The patch of Marinobacter nauticus acylphosphatase covered by this binder is built mostly from loops and neighbouring strands, with a helix contributing an arginine. It mixes positively charged side chains with polar groups, exposed backbone, and the rings of a tyrosine and a proline.

Target sequence: MTINRWHLLVSGKVQGVYYRASTEQKARELGLTGWVRNLPDGRVEIVAEGEPLQLKALHEWCHEGPERAVVDEVAAQELPATQEFTDFRTTH

Starting design, a 90-residue minibinder: SEIERLYYEIKEVLNKLKEEIEEARKEVLTEDEFKVYIAFYEEFVDNLEWIVEWYAEGGDAELAINALKRILKNLKEFREEFLEKIREKQ

Here is the predicted structure of the unmutated complex.
């Protein structure tokens, strides 16, 4: 079992469009742990841990997002896994 | 201040939107549709209060102003889309 960690920054019309709640739902469906939050600069920040194929699926979904989102960019960075998370949650 | 002005303008639009959703609940929306629209309303409220709290705790004023302008723009667009959808159902 391989656990990776990805840090994602999502730009565009991504706040106030249910992006955080939709991300939480998608990540849980994929069995990923971590969190999602809004940033004051208008981006959405995601940290996710789990298996590589599931992280790739989340990353691909982030380019689409929920119906009202207009995603301009998803910047992704792989980080050392910490395995500190037990669930996936929305935060501030 | 500009932050205060934007805050109260956003609150005014939020109040109008909530009333419009509640009225639509009575005759036009299913319960599932109502829950979706009220969840969007609550998301806007959460974003507004978070930005104001973040600013009060020392956040940058220019970033706060830009965030509030973004919230206001997105809220107005959402409200117009909602009202159009309701008119189509009538």

The binder met this surface with its second and third helices. All structures and binding effects here came from computation, so they are plausible estimates rather than measurements. Each variant was built on, and compared with, the best design so far.

## Variant 1: W50E

W50E was predicted to weaken binding greatly. In the binder's second helix, Trp50 had lain against the target's Asn38, Leu39, Pro40 and His92. Glutamate kept touching His92, hydrogen-bonded to it and formed a salt bridge with the target's Arg20, but left the other residues. The binder also lost Asp46's salt bridge to Arg20 and Asn47's hydrogen bonds to Arg20 and Asn38. The new charge pair apparently could not repay those losses.

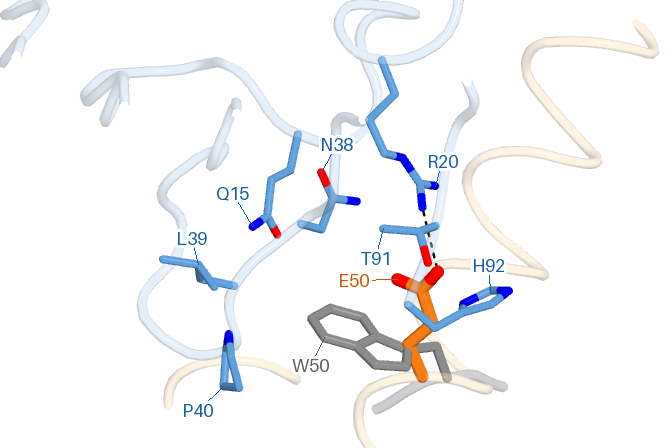
W50E, with the old side chain in gray, the new one in orange, and target residues including Arg20, Pro40 and His92 in blue. These views use one predicted model apiece and draw its polar contacts as dashes; some don't hold up in repeat predictions, and the text doesn't count them.

## Variant 2: W50F

With W50F, predicted binding weakened. The smaller ring reached the target's Pro40 and His92 but no longer Asn38 or Leu39. The binder's Glu43 gained a hydrogen bond to the backbone of target Tyr18, while its Asn47 lost the one to Arg20. In this setting, phenylalanine seemed to cover too little of the patch.

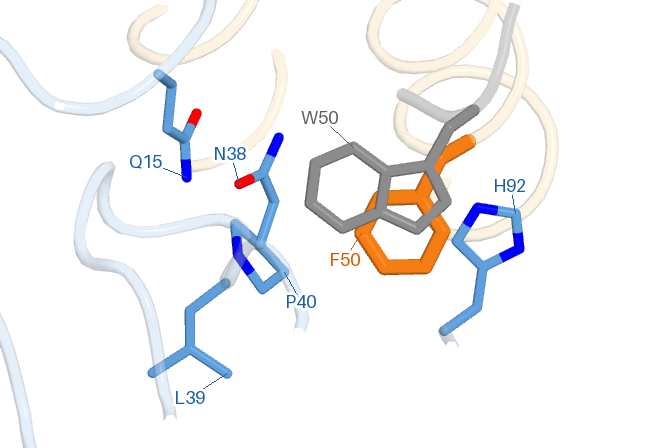
W50F beside the target's Asn38, Leu39, Pro40 and His92.

## Variant 3: F44M/E77L/E81G

F44M/E77L/E81G was predicted to weaken binding sharply, and no reliable bound arrangement emerged. The binder's Phe44, in the second helix, had only grazed the target's Gly16, but Glu77 and Glu81 in the third had formed salt bridges with the target's Lys13 and Arg68. Removing both negative charges was a plausible cause, and glycine can also destabilize a helix.

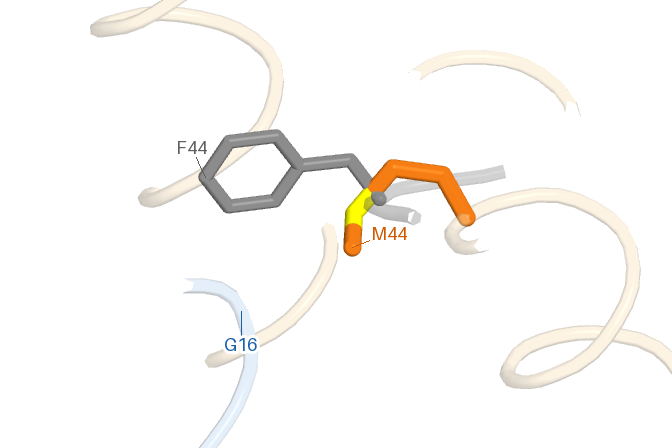
F44M near the target's Gly16.

## Variant 4: E43R/W50M/E81R

A large loss of binding was predicted for E43R/W50M/E81R, whose placement on the target was uncertain. The binder's Glu43 and Glu81 had paired with the target's Arg20 and Arg68, so arginines there would face like charges. Methionine also removed the broad ring at position 50. Any of these changes could have contributed.

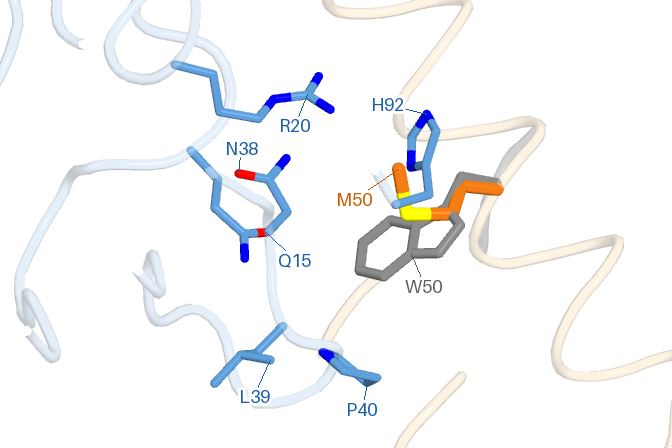
W50M near the target's Asn38, Leu39, Pro40 and His92, with the variant laid onto the earlier design's pose.

## Variant 5: F44K/N47F/E77L

F44K/N47F/E77L was expected to bind far more weakly, and the prediction could not place it with confidence. Lysine brought a positive charge to where the binder had brushed the target's Gly16. Bulky phenylalanine replaced Asn47, which had hydrogen-bonded to the target's Arg20 and Asn38, and leucine could not keep Glu77's salt bridge to Lys13. Their separate effects remained unknown.

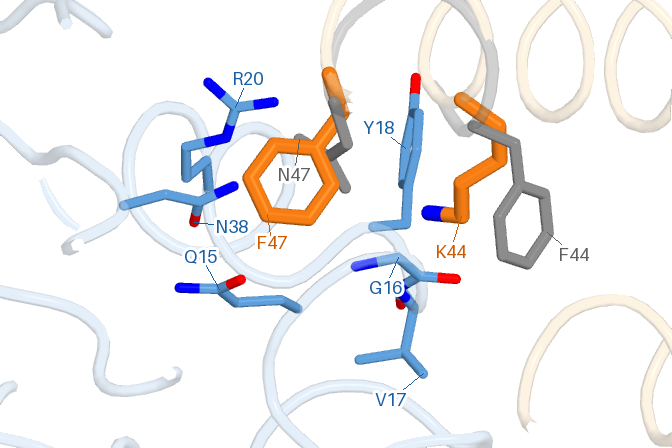
N47F and F44K near the target's Gln15, Gly16, Arg20 and Asn38, with the variant overlaid on the earlier design's pose.

## Variant 6: I51D/R70W/F78V

Predicted binding fell steeply with I51D/R70W/F78V, leaving no trustworthy complex to inspect. The binder's Ile51 had just reached the target's Pro40. In the third helix, Arg70 had hydrogen-bonded to Pro40's backbone and rested on Gly42, while Phe78 had leaned on the target's Arg68. A charge beside proline, the loss of a long, flexible hydrogen-bond donor and reduced packing were all possible costs.

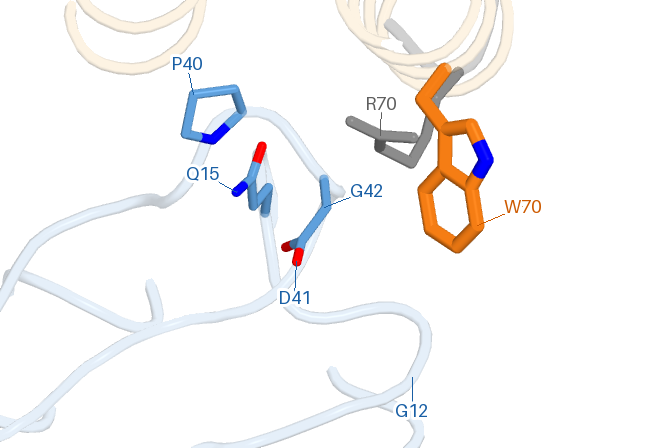
R70W beside the target's Pro40, Asp41 and Gly42.

## Variant 7: W54Y/R70Q/N74E

W54Y/R70Q/N74E was predicted to weaken binding severely, again without a dependable binding mode. The binder's Trp54 had covered the target's Pro40, while Arg70 and Asn74 had hydrogen-bonded to the backbones of Pro40 and Gln15. Glutamine has less reach than arginine, and glutamate cannot donate a hydrogen bond as asparagine does, so those links may have been lost.

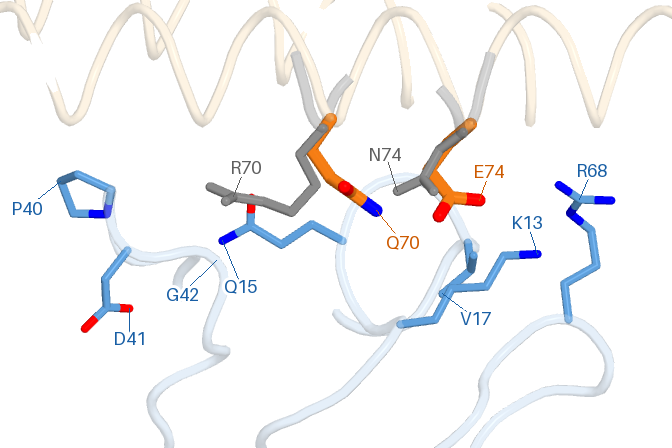
N74E and R70Q near the target's Lys13, Gln15, Pro40 and Gly42.

## Variant 8: N47L

N47L was predicted to strengthen binding. Asn47, in the binder's second helix, had hydrogen-bonded to the target's Arg20 and Asn38, whereas leucine settled against Gln15. Surface hydrogen bonds compete with water and often yield little net gain, so nonpolar contact may have been worth more here. This became the best design so far.

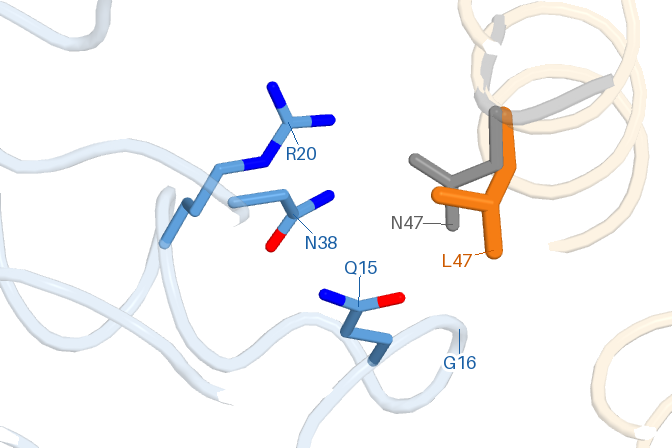
N47L among the target's Gln15, Gly16, Arg20 and Asn38.

## Variant 9: A39G/F40Y/W50F

A39G/F40Y/W50F was predicted to strengthen binding further. All three positions lay in the binder's second helix. Ala39 had pressed on the target's Tyr18, which glycine hardly touched. Tyr40 kept phenylalanine's contacts with the target's Val17, Tyr18 and Arg68, and the binder's backbone at positions 36 and 40 now hydrogen-bonded to Tyr18. Phe50 covered the target's Asn38, Leu39 and Pro40, though not His92. The binder's Ile51 also closed on Pro40, while its Glu43 left Gly16.

Glycine may have made room for Tyr18, but no mutation could be credited alone. W50F had weakened predicted binding in the starting design, so either its effect depended on its neighbours or the other mutations outweighed it. All three were carried forward with N47L.

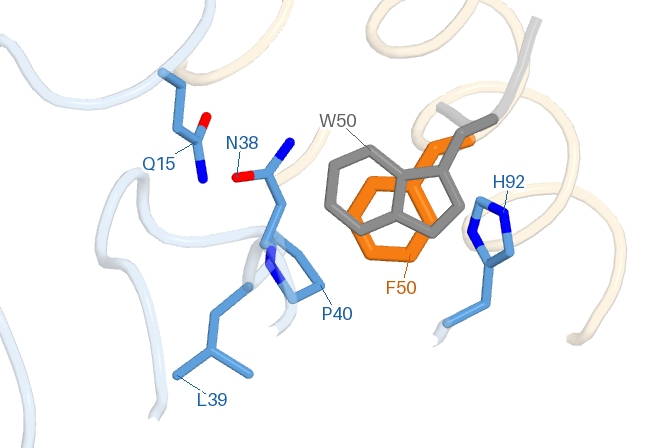
W50F near the target's Asn38, Leu39, Pro40 and His92.

## Variant 10: G39V

G39V was predicted to weaken binding. Valine made fuller contact with the target's Tyr18 than glycine had, but the hydrogen bond from the binder's Val36 backbone to Tyr18 disappeared. That bond had also been absent with alanine at position 39, suggesting that a side chain here kept the tyrosine from nestling against the helix.

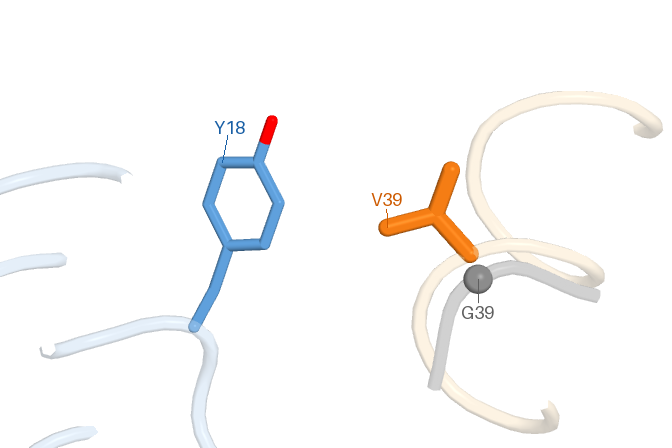
G39V beside the target's Tyr18.

## Variant 11: D46E

D46E left predicted binding essentially unchanged and was not kept. Both acids formed a salt bridge from the binder's second helix to the target's Arg20, whose flexible side chain presumably accommodated either length.

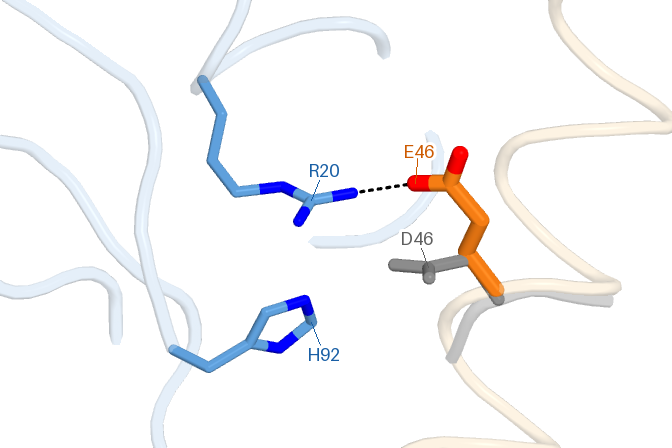
D46E near the target's Arg20 and His92.

## Variant 12: V36L/D46E/L48A

For V36L/D46E/L48A, too, predicted binding stayed about level. In the binder's second helix, Leu36 retained the backbone hydrogen bond to the target's Tyr18 and added side-chain contact. Glu46 still paired with the target's Arg20, and position 48 had no consistent target contact before or after. The binder's Glu43 gained a hydrogen bond to Tyr18's backbone, but the additions brought no evident benefit.

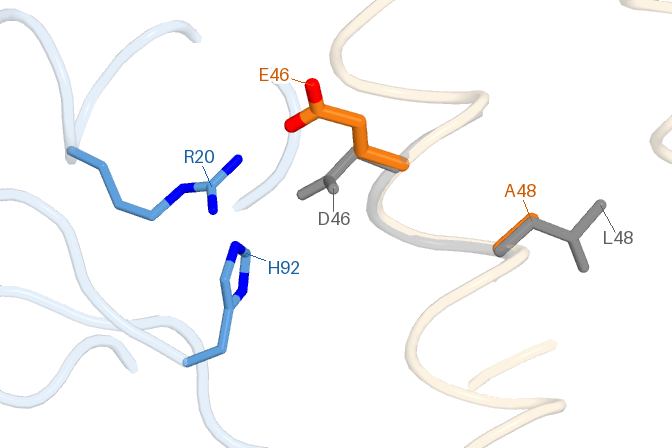
D46E and L48A, with the target's Arg20 and His92.

## Variant 13: V36L

Alone, V36L made no appreciable difference to predicted binding. The extra packing on the target's Tyr18 reappeared, as did the bond from the binder's Glu43 to that residue's backbone. Position 36 hydrogen-bonded through its own backbone, which may explain why either side chain served.

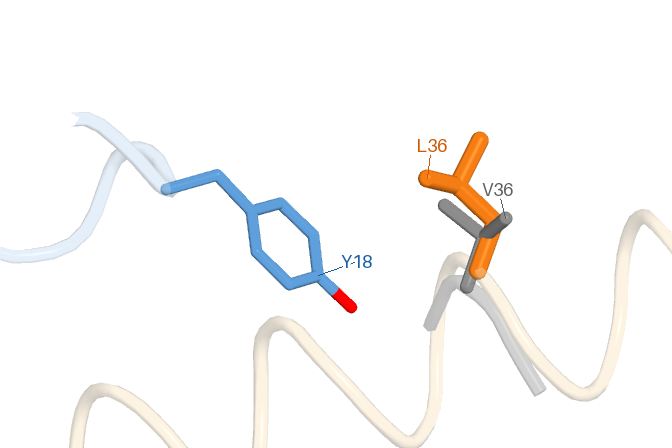
V36L next to the target's Tyr18.

## Variant 14: V36L/W54Y/E80K

V36L/W54Y/E80K was predicted to bind about as well as the best design so far. The binder's Leu36 kept its backbone bond to the target's Tyr18, this time without the extra packing, and Glu43 again bonded to Tyr18's backbone. Tyr54 took tryptophan's place on the target's Pro40. The charge reversal at position 80, in the third helix, was probably tolerated because neither residue engaged the target steadily.

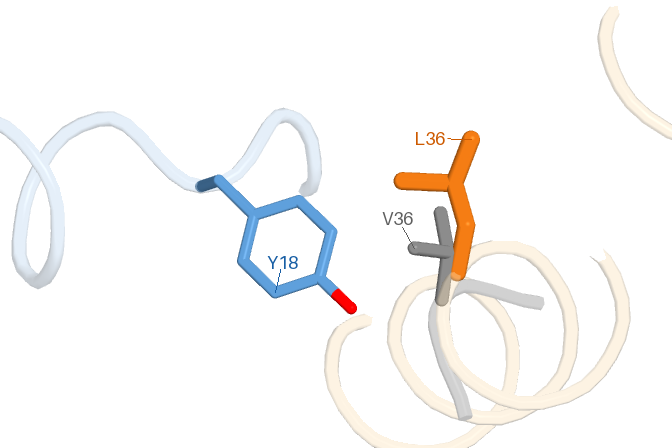
V36L alongside the target's Tyr18.

## Variant 15: I51M/R70H/N74Y

I51M/R70H/N74Y was predicted to weaken binding substantially. The binder's Met51 rested on the target's Pro40 as isoleucine had. Tyr74 leaned on the target's Lys13, where asparagine had by now only skimmed Lys13 and Gln15. His70, however, lost arginine's hydrogen bond to the Pro40 backbone and found no lasting contact. That loss was a likely contributor, though the bulk of Tyr74 could also have mattered.

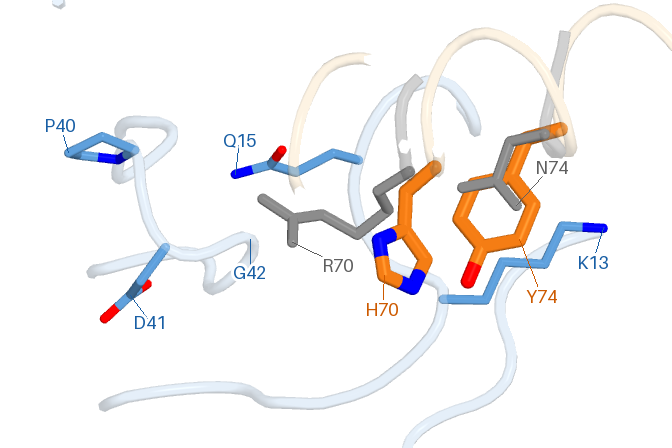
R70H and N74Y near the target's Lys13, Gln15 and Pro40.

## Variant 16: W54Y

W54Y by itself was neutral for predicted binding and was not adopted. Either ring in the binder's second helix lay on the target's Pro40, consistent with proline's tendency to stack against aromatic faces. This pointed toward R70Q or N74E as the trouble in variant 7, although that variant had a different background.

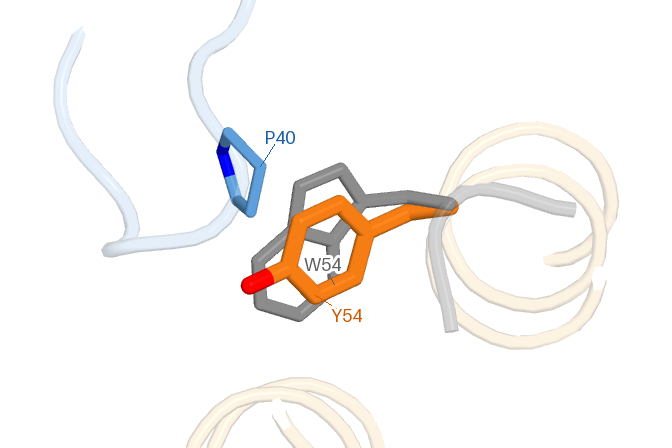
W54Y against the target's Pro40.

## Variant 17: E81K

E81K was predicted to weaken binding drastically. In the binder's third helix, the salt bridge to the target's Arg68 gave way to a lysine close to that same positive charge. The binder's Lys73 also ended up near the target's Lys13. Trading attraction for repulsion was the likely cause, in keeping with the earlier variants that removed Glu81.

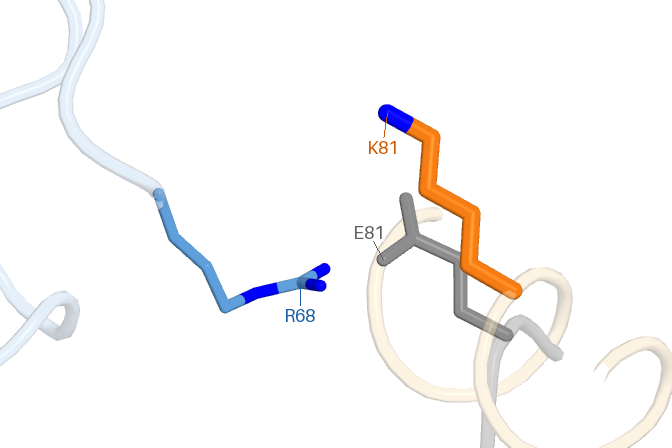
E81K facing the target's Arg68.

## Variant 18: D46F

Predicted binding weakened with D46F. The binder's Asp46 had formed a salt bridge with the target's Arg20, and phenylalanine found no stable contact in its place. Since glutamate had been tolerated, negative charge seemed to matter more here than exact length.

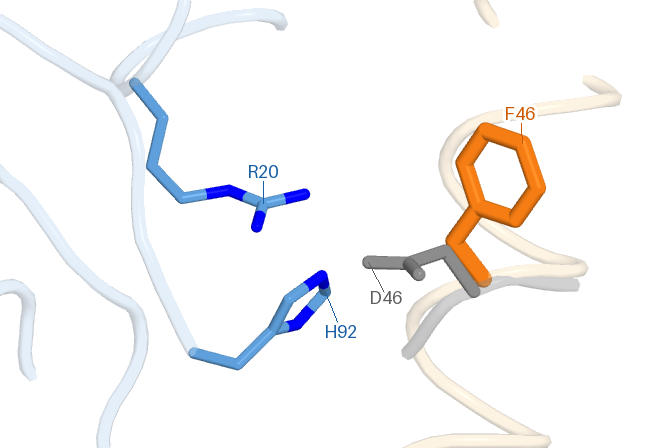
D46F near the target's Arg20 and His92.

## What the predictions favor

The best design overall was variant 9, carrying A39G/F40Y/N47L/W50F. Its interface was modelled with confidence, and it was predicted to bind far more strongly than the starting design.

Final sequence: SEIERLYYEIKEVLNKLKEEIEEARKEVLTEDEFKVYIGYYEEFVDLLEFIVEWYAEGGDAELAINALKRILKNLKEFREEFLEKIREKQ

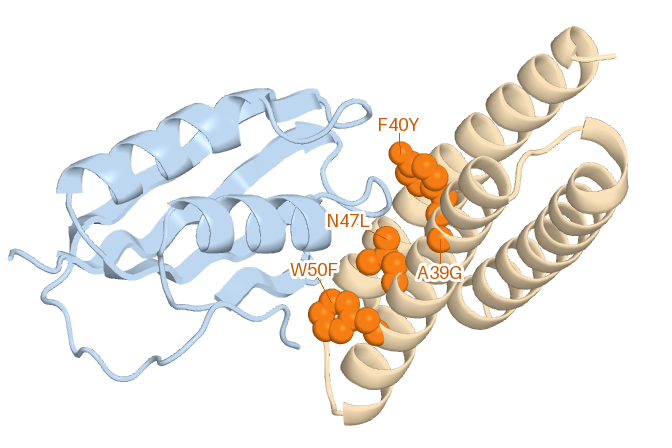
The final complex, with the target in pale blue, the binder in pale orange and the side chains that differ from the start as orange spheres.

The predictions favored acidic binder residues opposite the target's positive charges: Glu43 and either aspartate or glutamate at 46 for Arg20, Glu77 for Lys13, and Glu81 for Arg68. Single mutations supported this at positions 46 and 81, while 43 and 77 were changed only in combinations.

Between these charges, the favored binder offered nonpolar and aromatic surfaces. Its Leu47 met the target's Gln15, Phe44 met Gly16, and Phe78 met Arg68. Its Phe50, Ile51 and a tryptophan or tyrosine at 54 gathered around the target's Pro40. Binder Arg70 hydrogen-bonded to that proline's backbone and looked worth keeping, though it was never changed alone. At the target's Tyr18, the favored arrangement was an aromatic ring at binder position 40 and glycine at 39, leaving the helix backbone open for hydrogen bonds.

The changes to avoid, according to the predictions, were a positive charge at binder position 81, loss of the acid at 46, an acid at 50, and a bulkier residue such as valine at 39.